The target was a toxin from Gammaproteobacteria, or possibly one domain of it. Its binding site was largely helical, mixing hydrophobic and charged side chains, with a contribution from an N-terminal strand.

Target sequence: MKYQLTEDADRDVKEILAYSVKSFGVAQTENYFEALKKCIELLADNPNMGNSAEDILPEYLRFPHESHIIFYKNLSSSILVVRILHERMDPKLHLKK

Starting nanobody (VHH) sequence: QVQLQESGGGLVQAGGSLRLSCATSTHISRILYLAWFRQAPGKEREFVAVLNTFSDSTDYANSVKNRFTISRDNAKNTVYLQMNSLKPEDTAVYYCAASLIAYNPGDPAEYNNWGQGTQVTVSS

All structures and effects on binding were computed rather than measured. Residues are numbered sequentially along each chain, not by an antibody scheme, and all mutations were in the nanobody.

In the starting model, nanobody Arg30 formed salt bridges with toxin Glu30 and Glu34, while nanobody Leu32, Phe54 and Leu100 gathered around toxin Phe33. Each candidate was compared with its parent sequence, the best design up to that point.

## Candidate 1

Asp56Phe in CDR2 and Tyr103Trp in CDR3 were together predicted to be advantageous. Asp56 had lacked a stable partner, whereas phenylalanine lay against toxin Tyr3. At position 103, contact shifted from toxin Ala18 to Lys14 and Glu15. Added aromatic surface may have helped at either site, and both mutations entered the parent sequence.

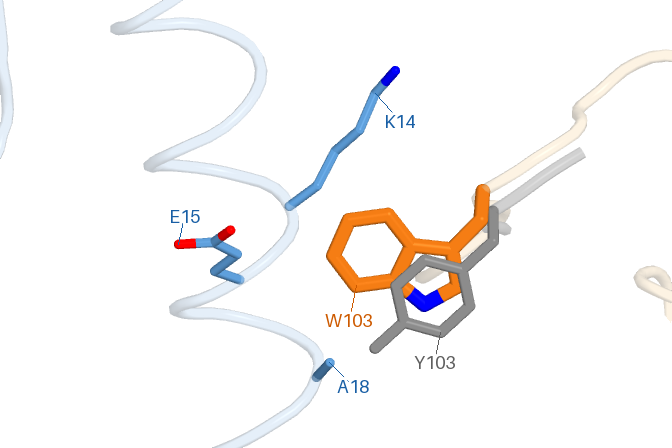
Tyr103Trp beside toxin Lys14, Glu15 and Ala18, with the old side chain gray, the new one orange and target residues blue. In every panel, a dashed line is a polar contact in that particular model; some don't hold up in repeat predictions, and the text doesn't count them.

## Candidate 2

With Arg30Gly in CDR1 and Ile101Gly in CDR3, predicted affinity fell. Gly30 lost the salt bridges and a hydrogen bond to toxin Asn31, while Gly101 gave up packing against toxin Leu17, Ala18 and Val21. Either missing side chain could explain the decline, and neither mutation was kept.

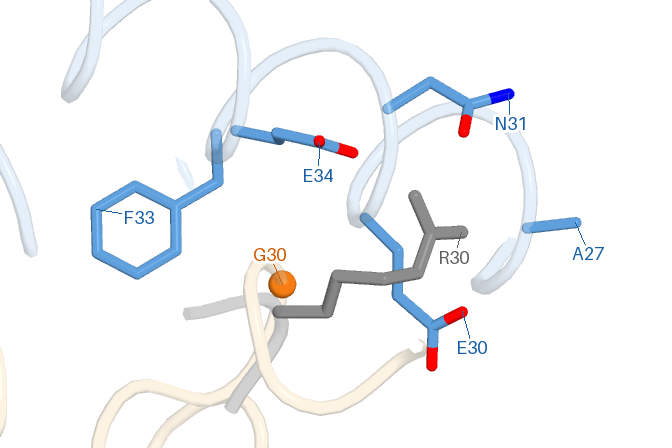
Arg30Gly beside toxin Glu30, Asn31 and Glu34.

## Candidate 3

Asn52Leu in CDR2 was predicted to be highly damaging and was discarded. Asparagine had donated a hydrogen bond to toxin Asp10, which leucine only grazed. Nanobody Ser55 gained a bond to Asp10, but this apparently did not offset placing a nonpolar group beside a carboxylate.

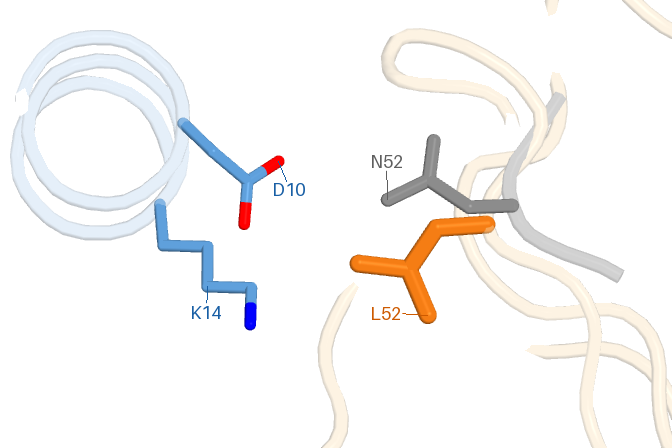
Asn52Leu near toxin Asp10 and Lys14.

## Candidate 4

The modelled interface deteriorated sharply with Leu100Arg in CDR3, which was rejected. Leucine had rested against toxin Thr29, Glu30 and Phe33, whereas the variant could not be placed reliably on the toxin. A charged group probably suited this partly hydrophobic patch poorly, despite the nearby glutamate.

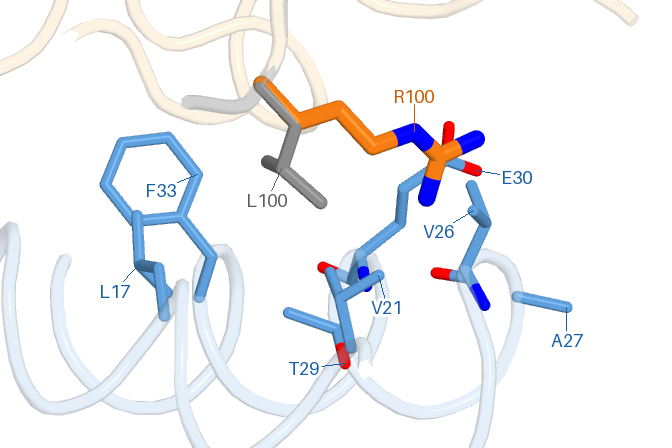
Leu100Arg, superimposed on the parent's pose, near toxin Thr29, Glu30 and Phe33.

## Candidate 5

Ile31Trp in CDR1 was predicted to be neutral. Isoleucine had only brushed toxin Phe33, and tryptophan made similarly marginal contact with toxin Glu30, Phe33 and Lys37, while nanobody Arg30 lost its salt bridge to toxin Glu34. The extra bulk seemed to find little to pack against, and Ile31 was retained.

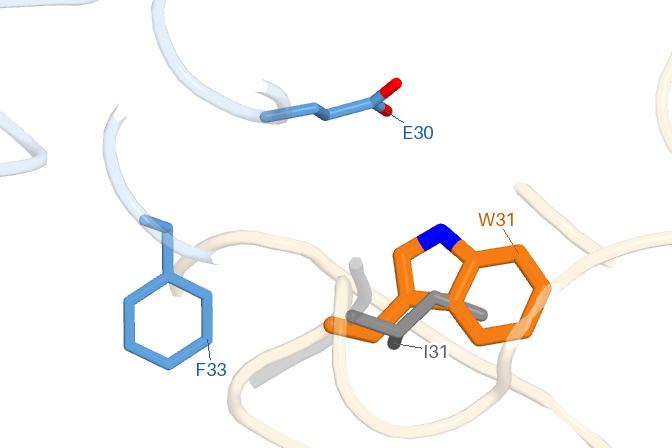
Ile31Trp beside toxin Glu30 and Phe33.

## Candidate 6

Predicted affinity was lower with Arg30Leu, so arginine stayed. Leucine still touched toxin Glu34 but could form neither the salt bridges nor the bond to toxin Asn31. Hydrogen bonds from nanobody Ser29 and Thr53 also disappeared. This acidic patch appeared to need more than nonpolar contact.

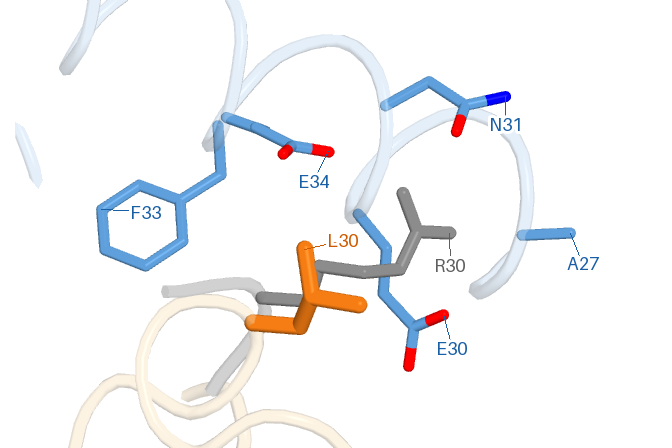
Arg30Leu facing toxin Glu30, Asn31 and Glu34.

## Candidate 7

Thr53Pro in CDR2 was predicted to be deleterious and was not adopted. Threonine's hydrogen bond to toxin Lys37 vanished, as did that between nanobody Ser29 and toxin Glu34. Proline, which made no lasting contact, lacks a hydroxyl and may also have constrained the loop unfavorably.

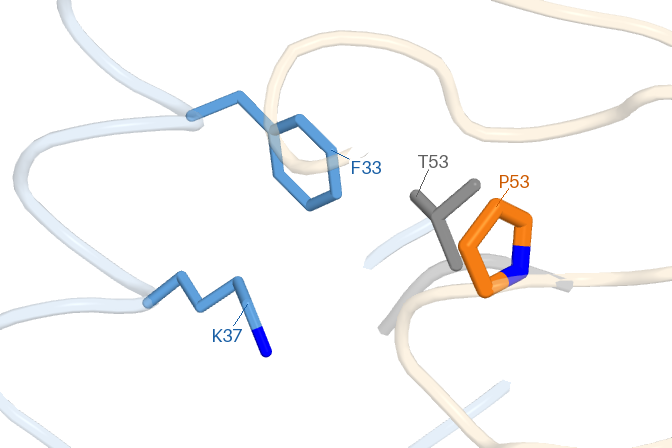
Thr53Pro near toxin Phe33 and Lys37.

## Candidate 8

Combining Phe56Lys with Leu100Phe lowered predicted affinity, leaving the parent sequence unchanged. Lys56 kept little of the packing against toxin Tyr3, whereas Phe100 preserved leucine's contacts and also reached toxin Leu17 and Val21. The loss at position 56 may have outweighed this gain, or the larger ring may have fitted poorly.

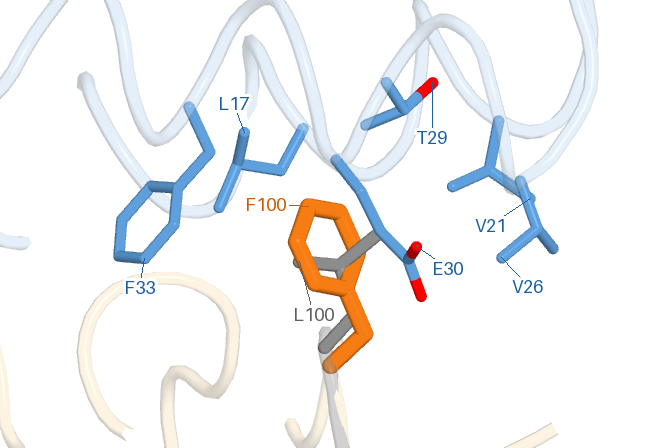
Leu100Phe among toxin Leu17, Val21, Thr29, Glu30 and Phe33.

## Candidate 9

With Ile31Phe and Thr53Phe, the modelled interface deteriorated, and both were dropped. Position 31 remained at the fringe of toxin Phe33, and Phe53 hydrogen-bonded to toxin Lys37 through its backbone. These contacts resembled the parent's and did not explain the decline.

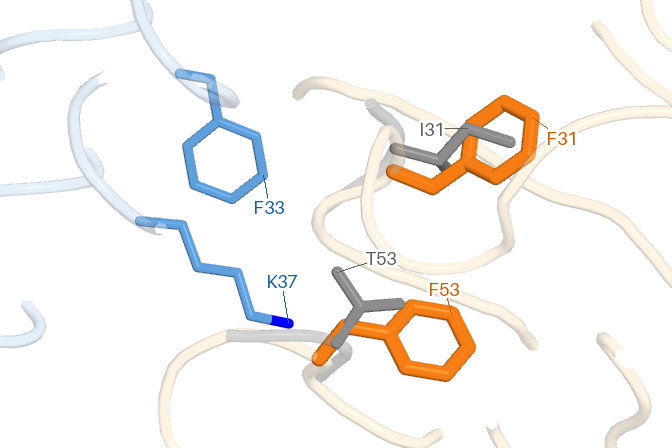
Thr53Phe and Ile31Phe beside toxin Phe33 and Lys37.

## Candidate 10

Predicted affinity rose with Phe54Ile in CDR2, which joined the parent sequence. Isoleucine preserved the backbone hydrogen bond to toxin Tyr3 and the packing against toxin Leu5, Val13, Phe33 and Lys37, but no longer reached Ile40. The contacts alone did not explain the gain, although a smaller side chain may have fitted this hydrophobic pocket more comfortably.

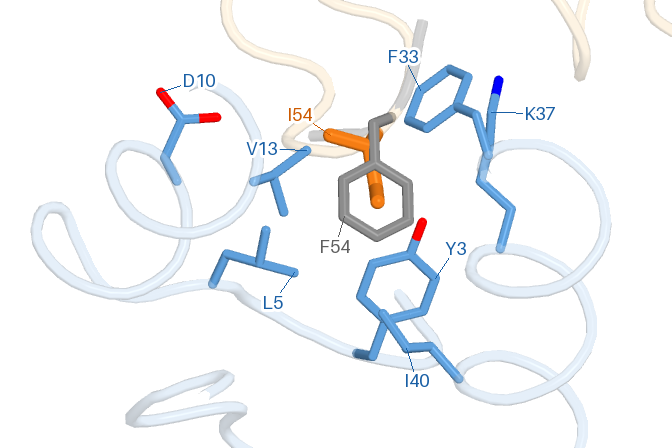
Phe54Ile among toxin Tyr3, Leu5, Val13, Phe33, Lys37 and Ile40.

## Candidate 11

Arg30Lys with Leu100Gly was predicted to be strongly deleterious and was set aside. No dependable binding geometry emerged. Lysine conserved the charge that had paired with toxin Glu30 and Glu34, but glycine removed the side chain covering toxin Thr29 and Glu30. Whether lysine alone would be tolerated remained unknown.

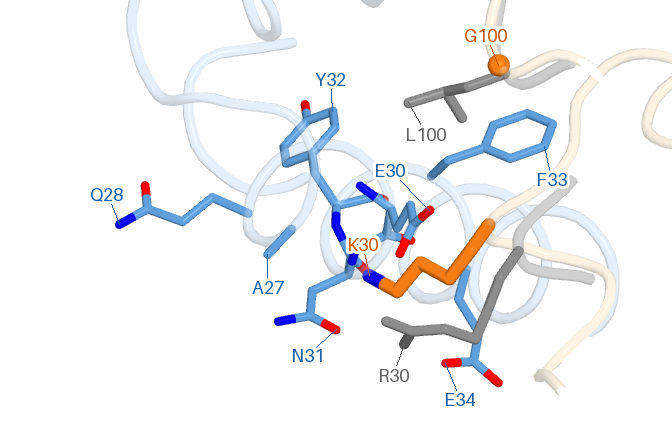
Arg30Lys and Leu100Gly, overlaid on the parent's pose, near toxin Glu30, Phe33 and Glu34.

## Candidate 12

With Leu32Tyr in CDR1 and Leu100Ile, the modelled interface improved, and both were carried forward. Tyrosine kept leucine's contacts with toxin Leu17 and Phe33, added Val13 and Lys14, and hydrogen-bonded to Asp10. Ile100 engaged toxin Phe33 as well as Thr29 and Glu30. Together, these gains apparently outweighed the lost contacts of nanobody Ser29 and Ile101 with toxin Lys37 and Leu17, respectively.

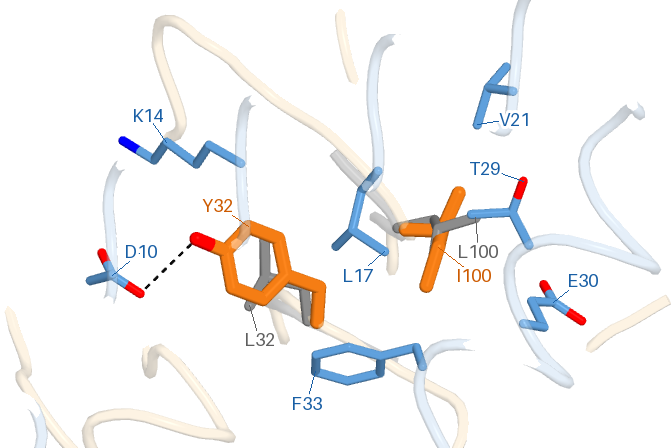
Leu100Ile and Leu32Tyr against toxin Asp10, Lys14, Leu17, Thr29, Glu30 and Phe33.

## Candidate 13

Predicted affinity fell steeply with Tyr32Asn and Ile100Tyr, and neither was retained. The variant's placement was uncertain. Asparagine was probably too short to span toxin Asp10 and Phe33 as tyrosine had, while Tyr100 may have crowded the patch around toxin Thr29.

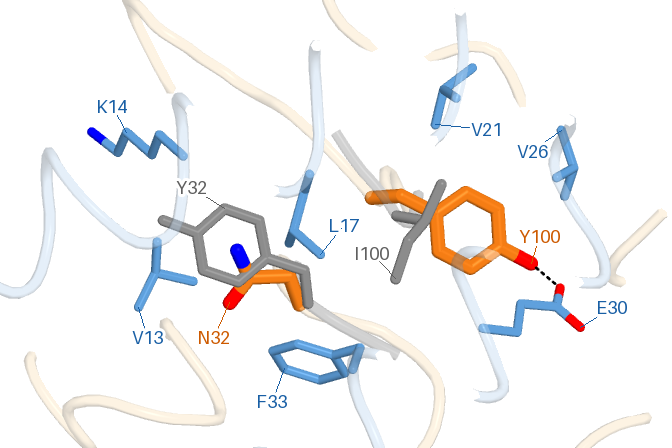
Ile100Tyr and Tyr32Asn near toxin Val13, Leu17, Glu30 and Phe33.

## Candidate 14

Ile100Ala and Ile101Lys were jointly predicted to be very damaging and were rejected. Without a trustworthy model of the complex, the causes could only be inferred. Alanine offered less surface to toxin Thr29, Glu30 and Phe33, and lysine introduced a positive charge where isoleucine had met toxin Lys14 and Ala18.

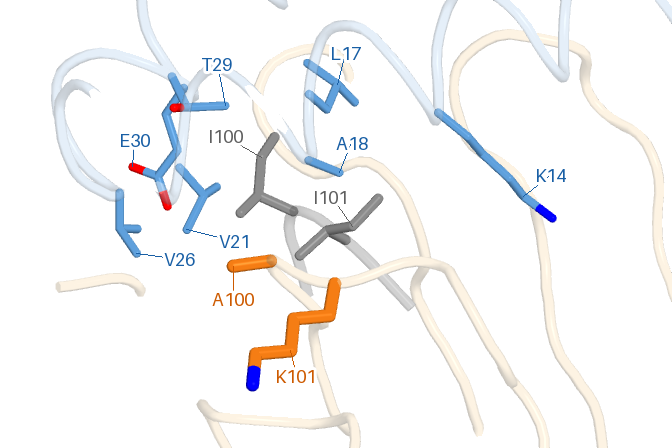
Ile100Ala and Ile101Lys, placed in the parent's pose, near toxin Lys14, Ala18, Thr29 and Glu30.

## Candidate 15

Predicted affinity was much lower with the reversions Ile54Phe and Trp103Tyr, so the parent sequence stood. Phe54 added packing against toxin Tyr3, Val13 and Ile40, but nanobody Thr53 lost its bond to toxin Lys37. Tyr103 kept contact with toxin Ala18 but not Lys14. Either reversion could have contributed.

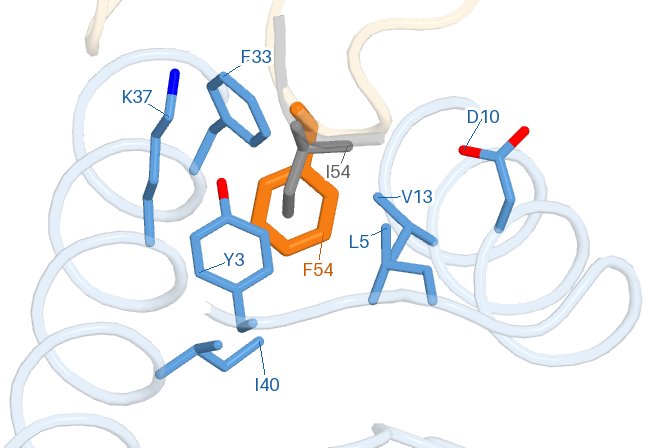
Ile54Phe among toxin Tyr3, Leu5, Val13, Phe33, Lys37 and Ile40.

## Candidate 16

When Ile54Phe was paired with Phe56Leu, the modelled interface deteriorated markedly, and neither was kept. Phe54 again made broader contact, Leu56 lay against toxin Met1 instead of Tyr3, and nanobody Tyr32 gained a bond to the backbone of toxin Asp10. A poorer fit at position 54, the lost aromatic pairing at 56, or both may have been responsible.

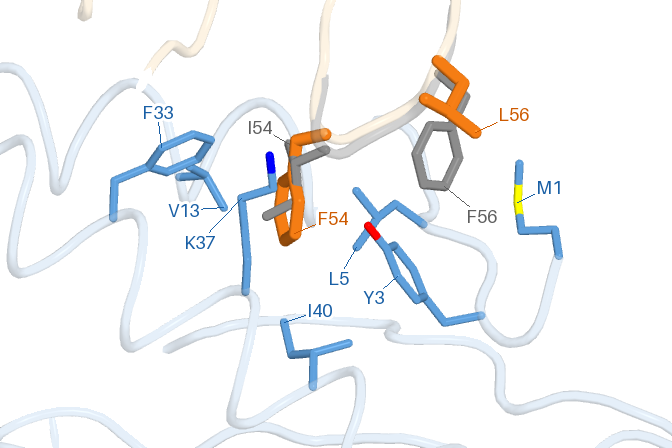
Ile54Phe and Phe56Leu beside toxin Met1, Tyr3, Leu5 and Phe33.

## Candidate 17

Tyr32His with Ser55Asp in CDR2 was predicted to be severely deleterious and was discarded. The variant had no well-defined binding orientation. Ser55 had rested against toxin Asp10, so aspartate probably brought charge repulsion, while the shorter histidine may have failed to reproduce tyrosine's packing and hydrogen bond.

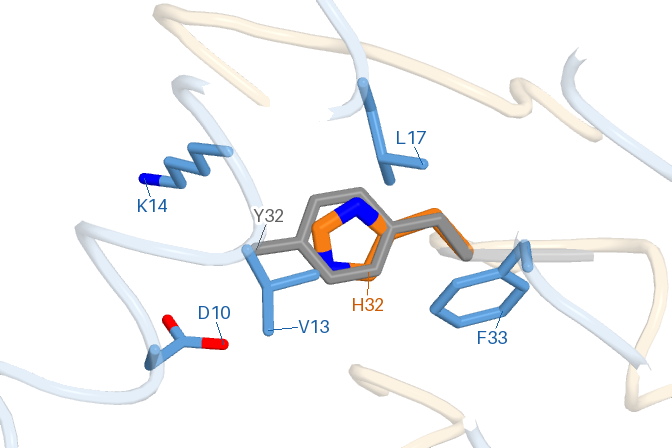
Tyr32His, superimposed on the parent's pose, near toxin Asp10, Val13, Lys14, Leu17 and Phe33.

## Final design and target preferences

Candidate 12 was the best design overall, with predicted affinity far above that of the starting nanobody. It carried Leu32Tyr, Phe54Ile, Asp56Phe, Leu100Ile and Tyr103Trp.

Final sequence: QVQLQESGGGLVQAGGSLRLSCATSTHISRIYYLAWFRQAPGKEREFVAVLNTISFSTDYANSVKNRFTISRDNAKNTVYLQMNSLKPEDTAVYYCAASIIAWNPGDPAEYNNWGQGTQVTVSS

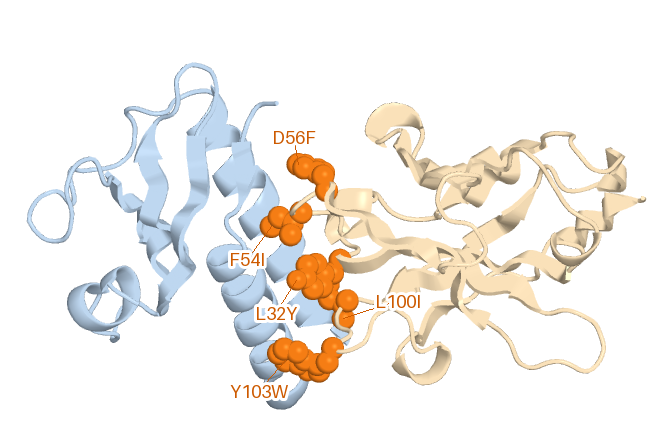
The final complex, with the toxin pale blue, the nanobody pale orange and side chains differing from the start as orange spheres.

The predictions favored medium-sized aliphatic side chains at nanobody positions 54 and 100, around toxin Phe33, with Tyr32 linking that hydrophobic surface to toxin Asp10. Nearby, they favored nanobody Phe56 against toxin Tyr3, and nanobody Ile101 and Trp103 over toxin Lys14 and Ala18. Support for positions 32, 56, 101 and 103, and for isoleucine over leucine at 100, came only from paired mutations.

The toxin's charged residues were best served by polar nanobody partners: Arg30 for toxin Glu30 and Glu34, Asn52 for toxin Asp10, and Thr53 for toxin Lys37. The predictions argued against making these partners nonpolar, against arginine at position 100 and, less certainly, against very small or aromatic residues at 100, lysine at 101 or aspartate at 55. At position 54 they preferred isoleucine even though phenylalanine touched more of the toxin, suggesting that fit mattered more than breadth of contact.